The surface covered by the binder, an antibody Fv, combined a helical face, a short strand and the adjoining turns and loops of a GreA/GreB family elongation factor from Ramlibacter. It offered exposed hydrophobic side chains among many acidic ones. All structures and changes in binding described here came from computation, and none was measured.

Target sequence: MDAVNLGERTLTELDFGRLSQLREVQTSFQFSTLLDRADVVEPLLAPCDVVTMYAQVDLEDVATGRRHRFVLCYPGQTEPREGYISVLSPVGMALIGLRVGAVAQWHSPSGQPCKARVMAVSRIAQFSA

Starting design: VH: QVHLVQSGAEVKKPGASVKVSCKASGYDITGRLLHWVRQAPGQRLEWMGWIFAKAGKTRYSQKFQDRVTITRDTSASTAYMELSSLRSEDTAVYYCALFLHRNSEIIGAIWGQGTMVTVSS VL: DIVMTQSPDSLAVSLGERATINCKSSQNLFNSSNQRNGLAWYQQKPGQPPKLLFYWASTRASGVPDRFSGSGSGTDFTLTISSLQAEDVAVYYCHQYHSKPRTFGGGTKVEIK

Binder residues carry the prefix H: or L: for the heavy or light chain and are numbered sequentially along each; target residues have no prefix. In the starting model, CDR-H1 and CDR-H2 covered E13, F16 and the segment around V40, while CDR-H3 and the light chain met the stretch from L44 to D49. Each step mutated the template, meaning the best design up to that point.

## Step 1: H:57 and L:97

H:K57V with L:Y97L was computed to be strongly unfavorable. H:K57 had lain against F16 and V40 while hydrogen-bonding to the backbone of L35, D36 and A38, and L:Y97 had touched L45. Valine has neither the reach nor the amino group for those bonds, a plausible cost. However, the variant could not be placed reliably on the target, and the two effects were not separable.

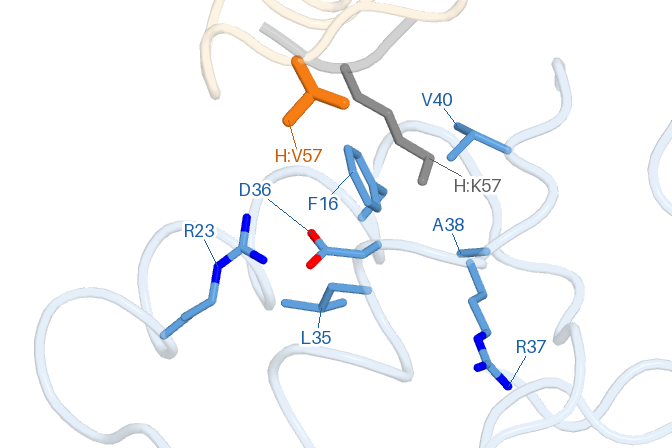
H:K57V near F16, L35, D36, A38 and V40, with the old side chain in gray, the new in orange and target residues in blue. Here and below, any dashes link polar atoms that lie close in one sampled model; the description keeps to bonds found in a majority of the models.

## Step 2: H:31 and L:34

After H:G31L and L:N34S, predicted affinity was lower. Position H:31 only grazed E13 as either glycine or leucine, and serine at L:34 retained the contact with C48. These contacts did not explain the decline.

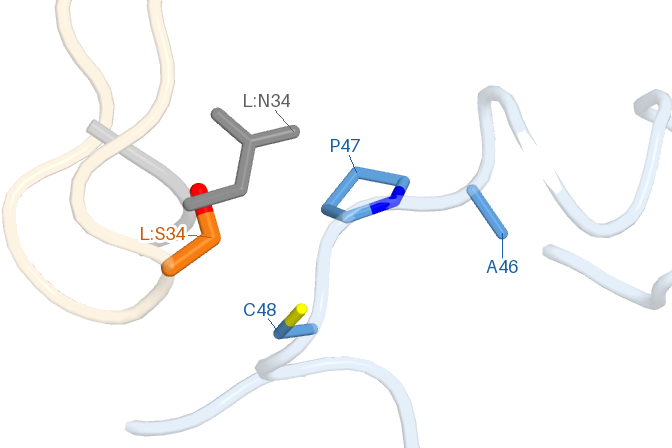
L:N34S beside target residues A46, P47 and C48.

## Step 3: H:33 and H:59

Combining H:L33G with H:R59H gave a much lower predicted affinity. H:L33 had nestled against E13, V40 and V41, and H:R59 had donated hydrogen bonds to the backbone of R37 and A38. No dependable model of the complex emerged. Glycine removes the hydrophobic side chain and histidine is shorter than arginine, so either mutation could have been responsible.

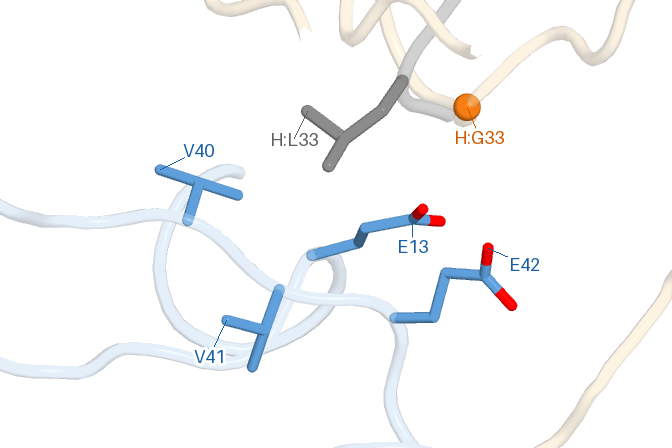
H:L33G with target residues E13, V40, V41 and E42.

## Step 4: H:57 and H:59

The pair H:K57R and H:R59P was computed to be highly unfavorable, and the binding mode became uncertain. Both original residues had bonded to the target backbone between L35 and A38. Arginine preserves the charge of lysine but alters its geometry, whereas proline cannot donate hydrogen bonds and may have distorted CDR-H2. Whether arginine alone would be tolerated at H:57 remained open.

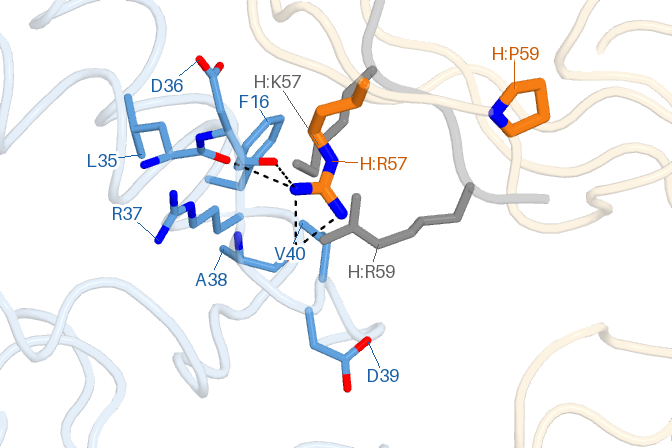
H:K57R and H:R59P alongside F16 and the target segment from L35 to V40.

## Step 5: H:106 and L:34

With H:I106T and L:N34R, predicted affinity was higher, and both mutations entered the template. Position H:106 had no persistent contact with the target before or after. At L:34, asparagine had simply rested against C48; arginine kept that contact, reached L44 and hydrogen-bonded to the backbone of P43, L44 and A46. Its long, donor-rich side chain suits exposed carbonyls and was the likelier source of the gain, although a contribution from H:I106T could not be excluded.

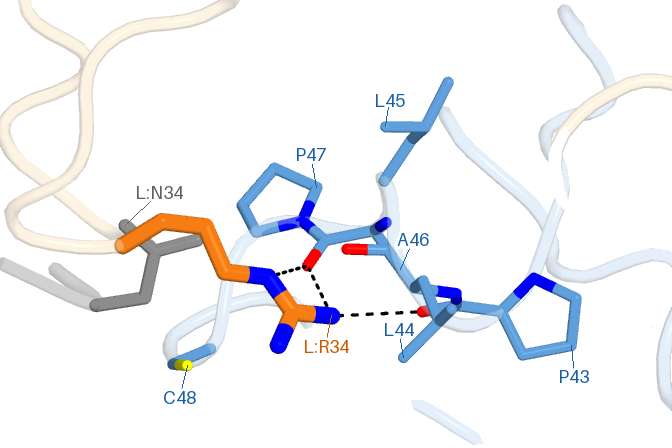
L:N34R and the target segment from P43 to C48.

## Step 6: H:31 and H:100

H:G31F together with H:L100I was computed to be unfavorable. The phenylalanine reached L14, G17, R18 and Q21, but isoleucine gave up the contacts of H:L100 with L44 and L45. Nearby, H:R32 no longer packed against E13 and L:S33 lost its bond to the C48 backbone. The added contacts, which included a salt bridge from H:R59 to D39, apparently did not compensate.

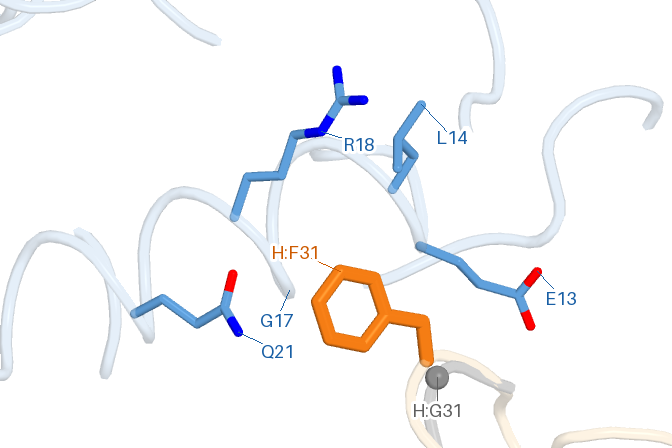
H:G31F with target residues E13, L14, G17, R18 and Q21.

## Step 7: H:100

Made alone, H:L100I lowered predicted affinity. This position again withdrew from L44 and L45, and the bond from L:S33 to C48 again disappeared, although H:H101 now met E42 and L44. Isoleucine branches closer to the backbone than leucine, which may have fitted poorly in this version of CDR-H3. The decline in step 6 therefore could not simply be assigned to H:G31F.

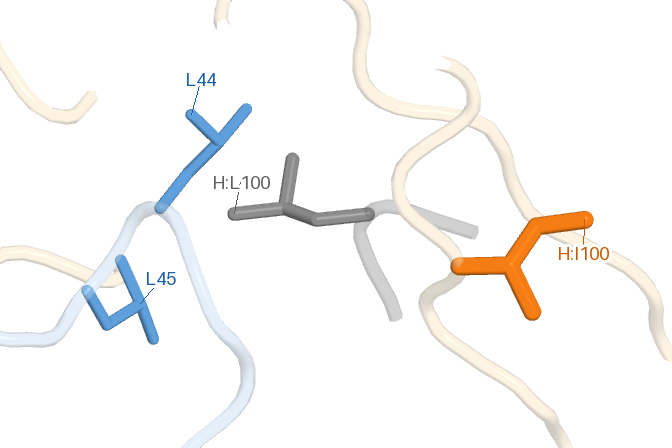
H:L100I next to target residues L44 and L45.

## Step 8: Methionine at H:33

The mutation H:L33M was computed to be unfavorable. Methionine preserved the backbone hydrogen bond to E13 and the packing against E13, V40 and V41, and it also touched E42. Elsewhere, L:R34 lost its bond to P43. The local contacts offered no clear cause, though a flexible methionine may cost more to immobilize than leucine.

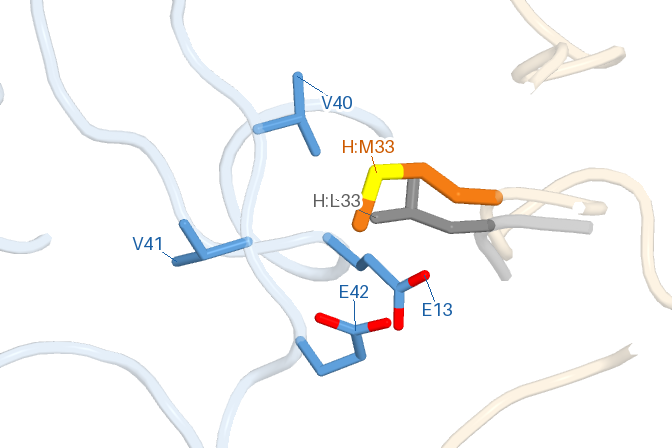
H:L33M among target residues E13, V40, V41 and E42.

## Step 9: Tyrosine at H:33

For H:L33Y, predicted affinity was far lower. No trustworthy bound arrangement was obtained, so the new contacts were unknown. The space bounded by E13, V40 and V41 was probably too tight for a rigid ring bearing a hydroxyl. Taken with the glycine and methionine variants, this suggested a site matched to the size and shape of leucine.

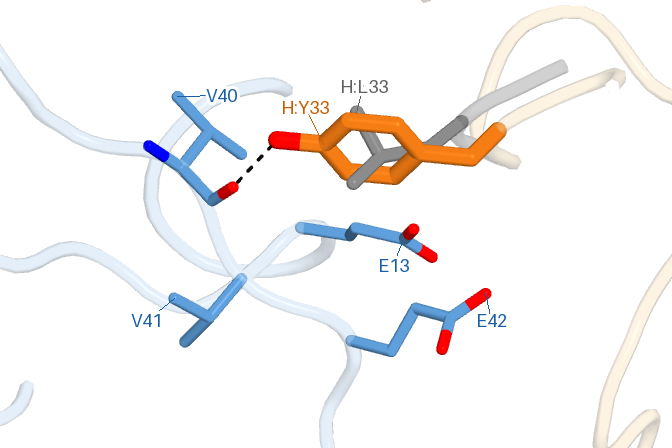
H:L33Y shown against E13 and the target segment from V40 to E42.

## Step 10: H:52

H:F52A was computed to be very unfavorable. The ring had spanned E13, F16 and G17 on the target helix, whereas alanine reached only F16. Meanwhile, H:R59 gained a salt bridge with D39 and lost its bond to the R37 backbone. A glycine such as G17 leaves a flat patch on a helix where an aromatic ring can lie, and uncovering it probably accounted for much of the loss.

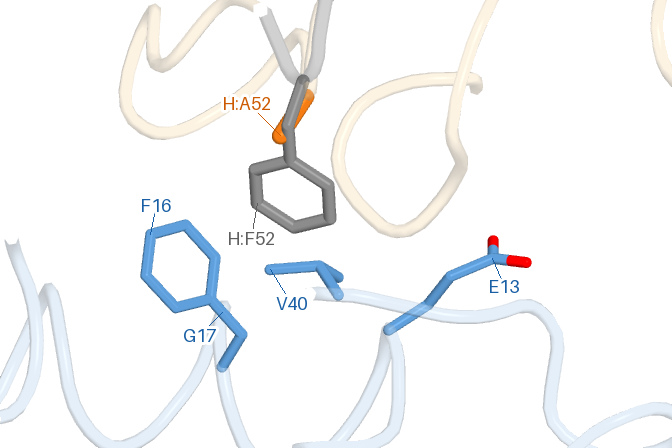
H:F52A with target residues E13, F16, G17 and V40.

## Step 11: Glutamate at L:34

The charge reversal L:R34E left predicted affinity lower. Glutamate touched P47 and bonded to the backbone of C48, but the bonds from arginine to P43, L44 and A46 were gone, as was that from L:S33 to C48. A carboxylate cannot donate hydrogen bonds to carbonyls, and its proximity to D49 probably added repulsion.

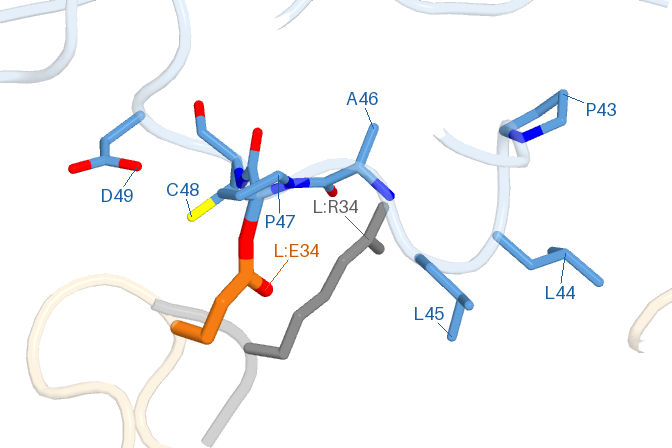
L:R34E beside the target segment from P43 to D49.

## Step 12: H:57 and L:33

When H:K57W and L:S33W were introduced together, predicted affinity was much lower, and the Fv found no well-defined position on the target. L:S33 had sat against P47, hydrogen-bonding to D49 and the C48 backbone, where tryptophan may have been too bulky. At H:57, an indole was unlikely to reproduce the backbone bonds of lysine. Either mutation, or both, could have disrupted the interface.

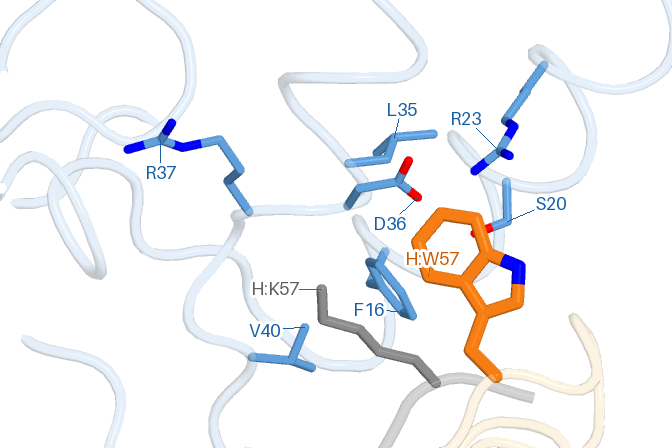
H:K57W near target residues F16, S20, L35, D36 and V40.

## Step 13: H:107

H:I107T was computed to be favorable and was carried into the template. Isoleucine had touched L44, while threonine made no lasting contact with the target. The gains appeared elsewhere: H:L33 reached E42, H:F52 reached V40, and H:R59 formed a salt bridge with D39. The smaller, more polar residue may have let the heavy chain settle more closely, an indirect effect that the contacts could only suggest.

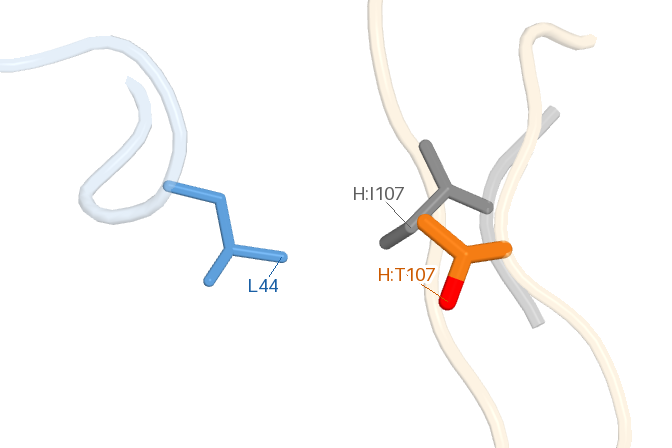
H:I107T and target residue L44.

## Step 14: Serine at L:34

Following L:R34S, predicted affinity was lower. Serine touched only P47, whereas arginine had contacted C48 and bonded to the backbone of P43 and A46. Packing was also lost between H:L33 and E42, H:F52 and V40, and L:N31 and P47. Since neutral serine fell short as well as glutamate, the advantage of arginine probably lay in carrying hydrogen-bond donors far enough to reach this backbone.

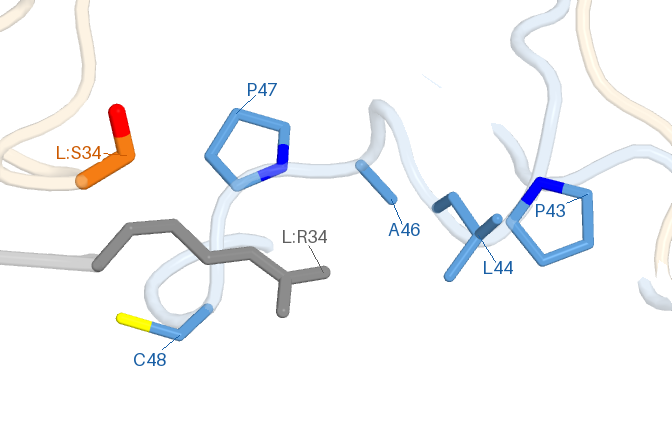
L:R34S with target residues P43, L44, A46, P47 and C48.

## Step 15: H:100 and L:31

H:L100I paired with L:N31D gave a higher predicted affinity, and both were retained. Aspartate kept the contact with P47 and added a salt bridge to target R99. Isoleucine now held on to L44 and L45 and also met E42, which H:L33 no longer touched. The salt bridge was an attractive explanation, given that H:L100I alone had been computed to be unfavorable. Yet the template had since acquired H:I107T and the isoleucine packed differently, so the gain could be credited only to the pair.

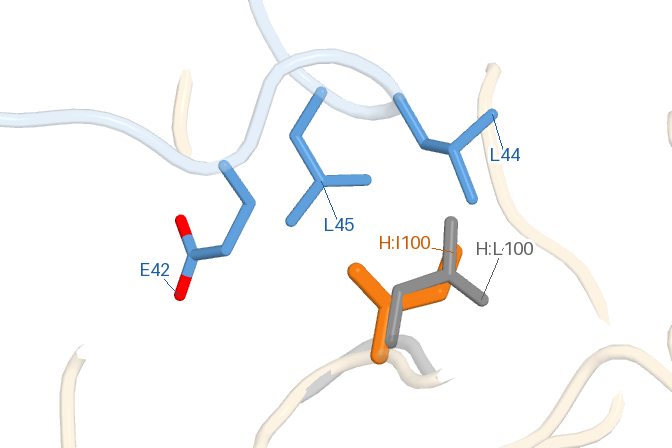
H:L100I with target residues E42, L44 and L45.

## The resulting design

The best design was that of step 15, which carried H:L100I, H:I106T, H:I107T, L:N31D and L:N34R. Its predicted affinity was far higher than that of the starting design, and its interface was modelled with confidence.

Final design: VH: QVHLVQSGAEVKKPGASVKVSCKASGYDITGRLLHWVRQAPGQRLEWMGWIFAKAGKTRYSQKFQDRVTITRDTSASTAYMELSSLRSEDTAVYYCALFIHRNSETTGAIWGQGTMVTVSS VL: DIVMTQSPDSLAVSLGERATINCKSSQNLFDSSRQRNGLAWYQQKPGQPPKLLFYWASTRASGVPDRFSGSGSGTDFTLTISSLQAEDVAVYYCHQYHSKPRTFGGGTKVEIK

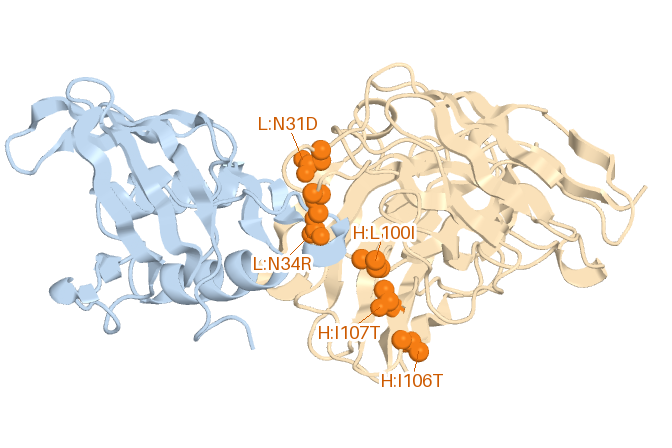
The whole final complex, with the target in pale blue, the binder in pale orange and side chains that differ from the start as orange spheres.

## What the predictions favored

On this target, the predictions favored closely fitted hydrophobic side chains: an aromatic ring at H:52 over F16 and G17, and leucine at H:33 against V40 and V41. In the final model, an aliphatic residue at H:100 met L44 and L45, with L:Y55, L:W56 and L:Y97 also gathered around L45. Isoleucine at H:100 appeared to depend on its context, and threonine was preferred to isoleucine at H:107.

Around these patches, the models favored long basic side chains able to reach exposed backbone. The case was clearest for arginine at L:34; H:K57 and H:R59 played a similar role but were only ever mutated in pairs of changes. Complementary charges completed the interface, with H:R32 at E13, L:R102 at E42, H:R59 and L:K100 at E8 and D39, and L:D31 at R99. The predictions argued against truncating H:F52, placing a longer or aromatic residue at H:33, putting a short or acidic one at L:34 and, less certainly, disturbing the basic residues of CDR-H2.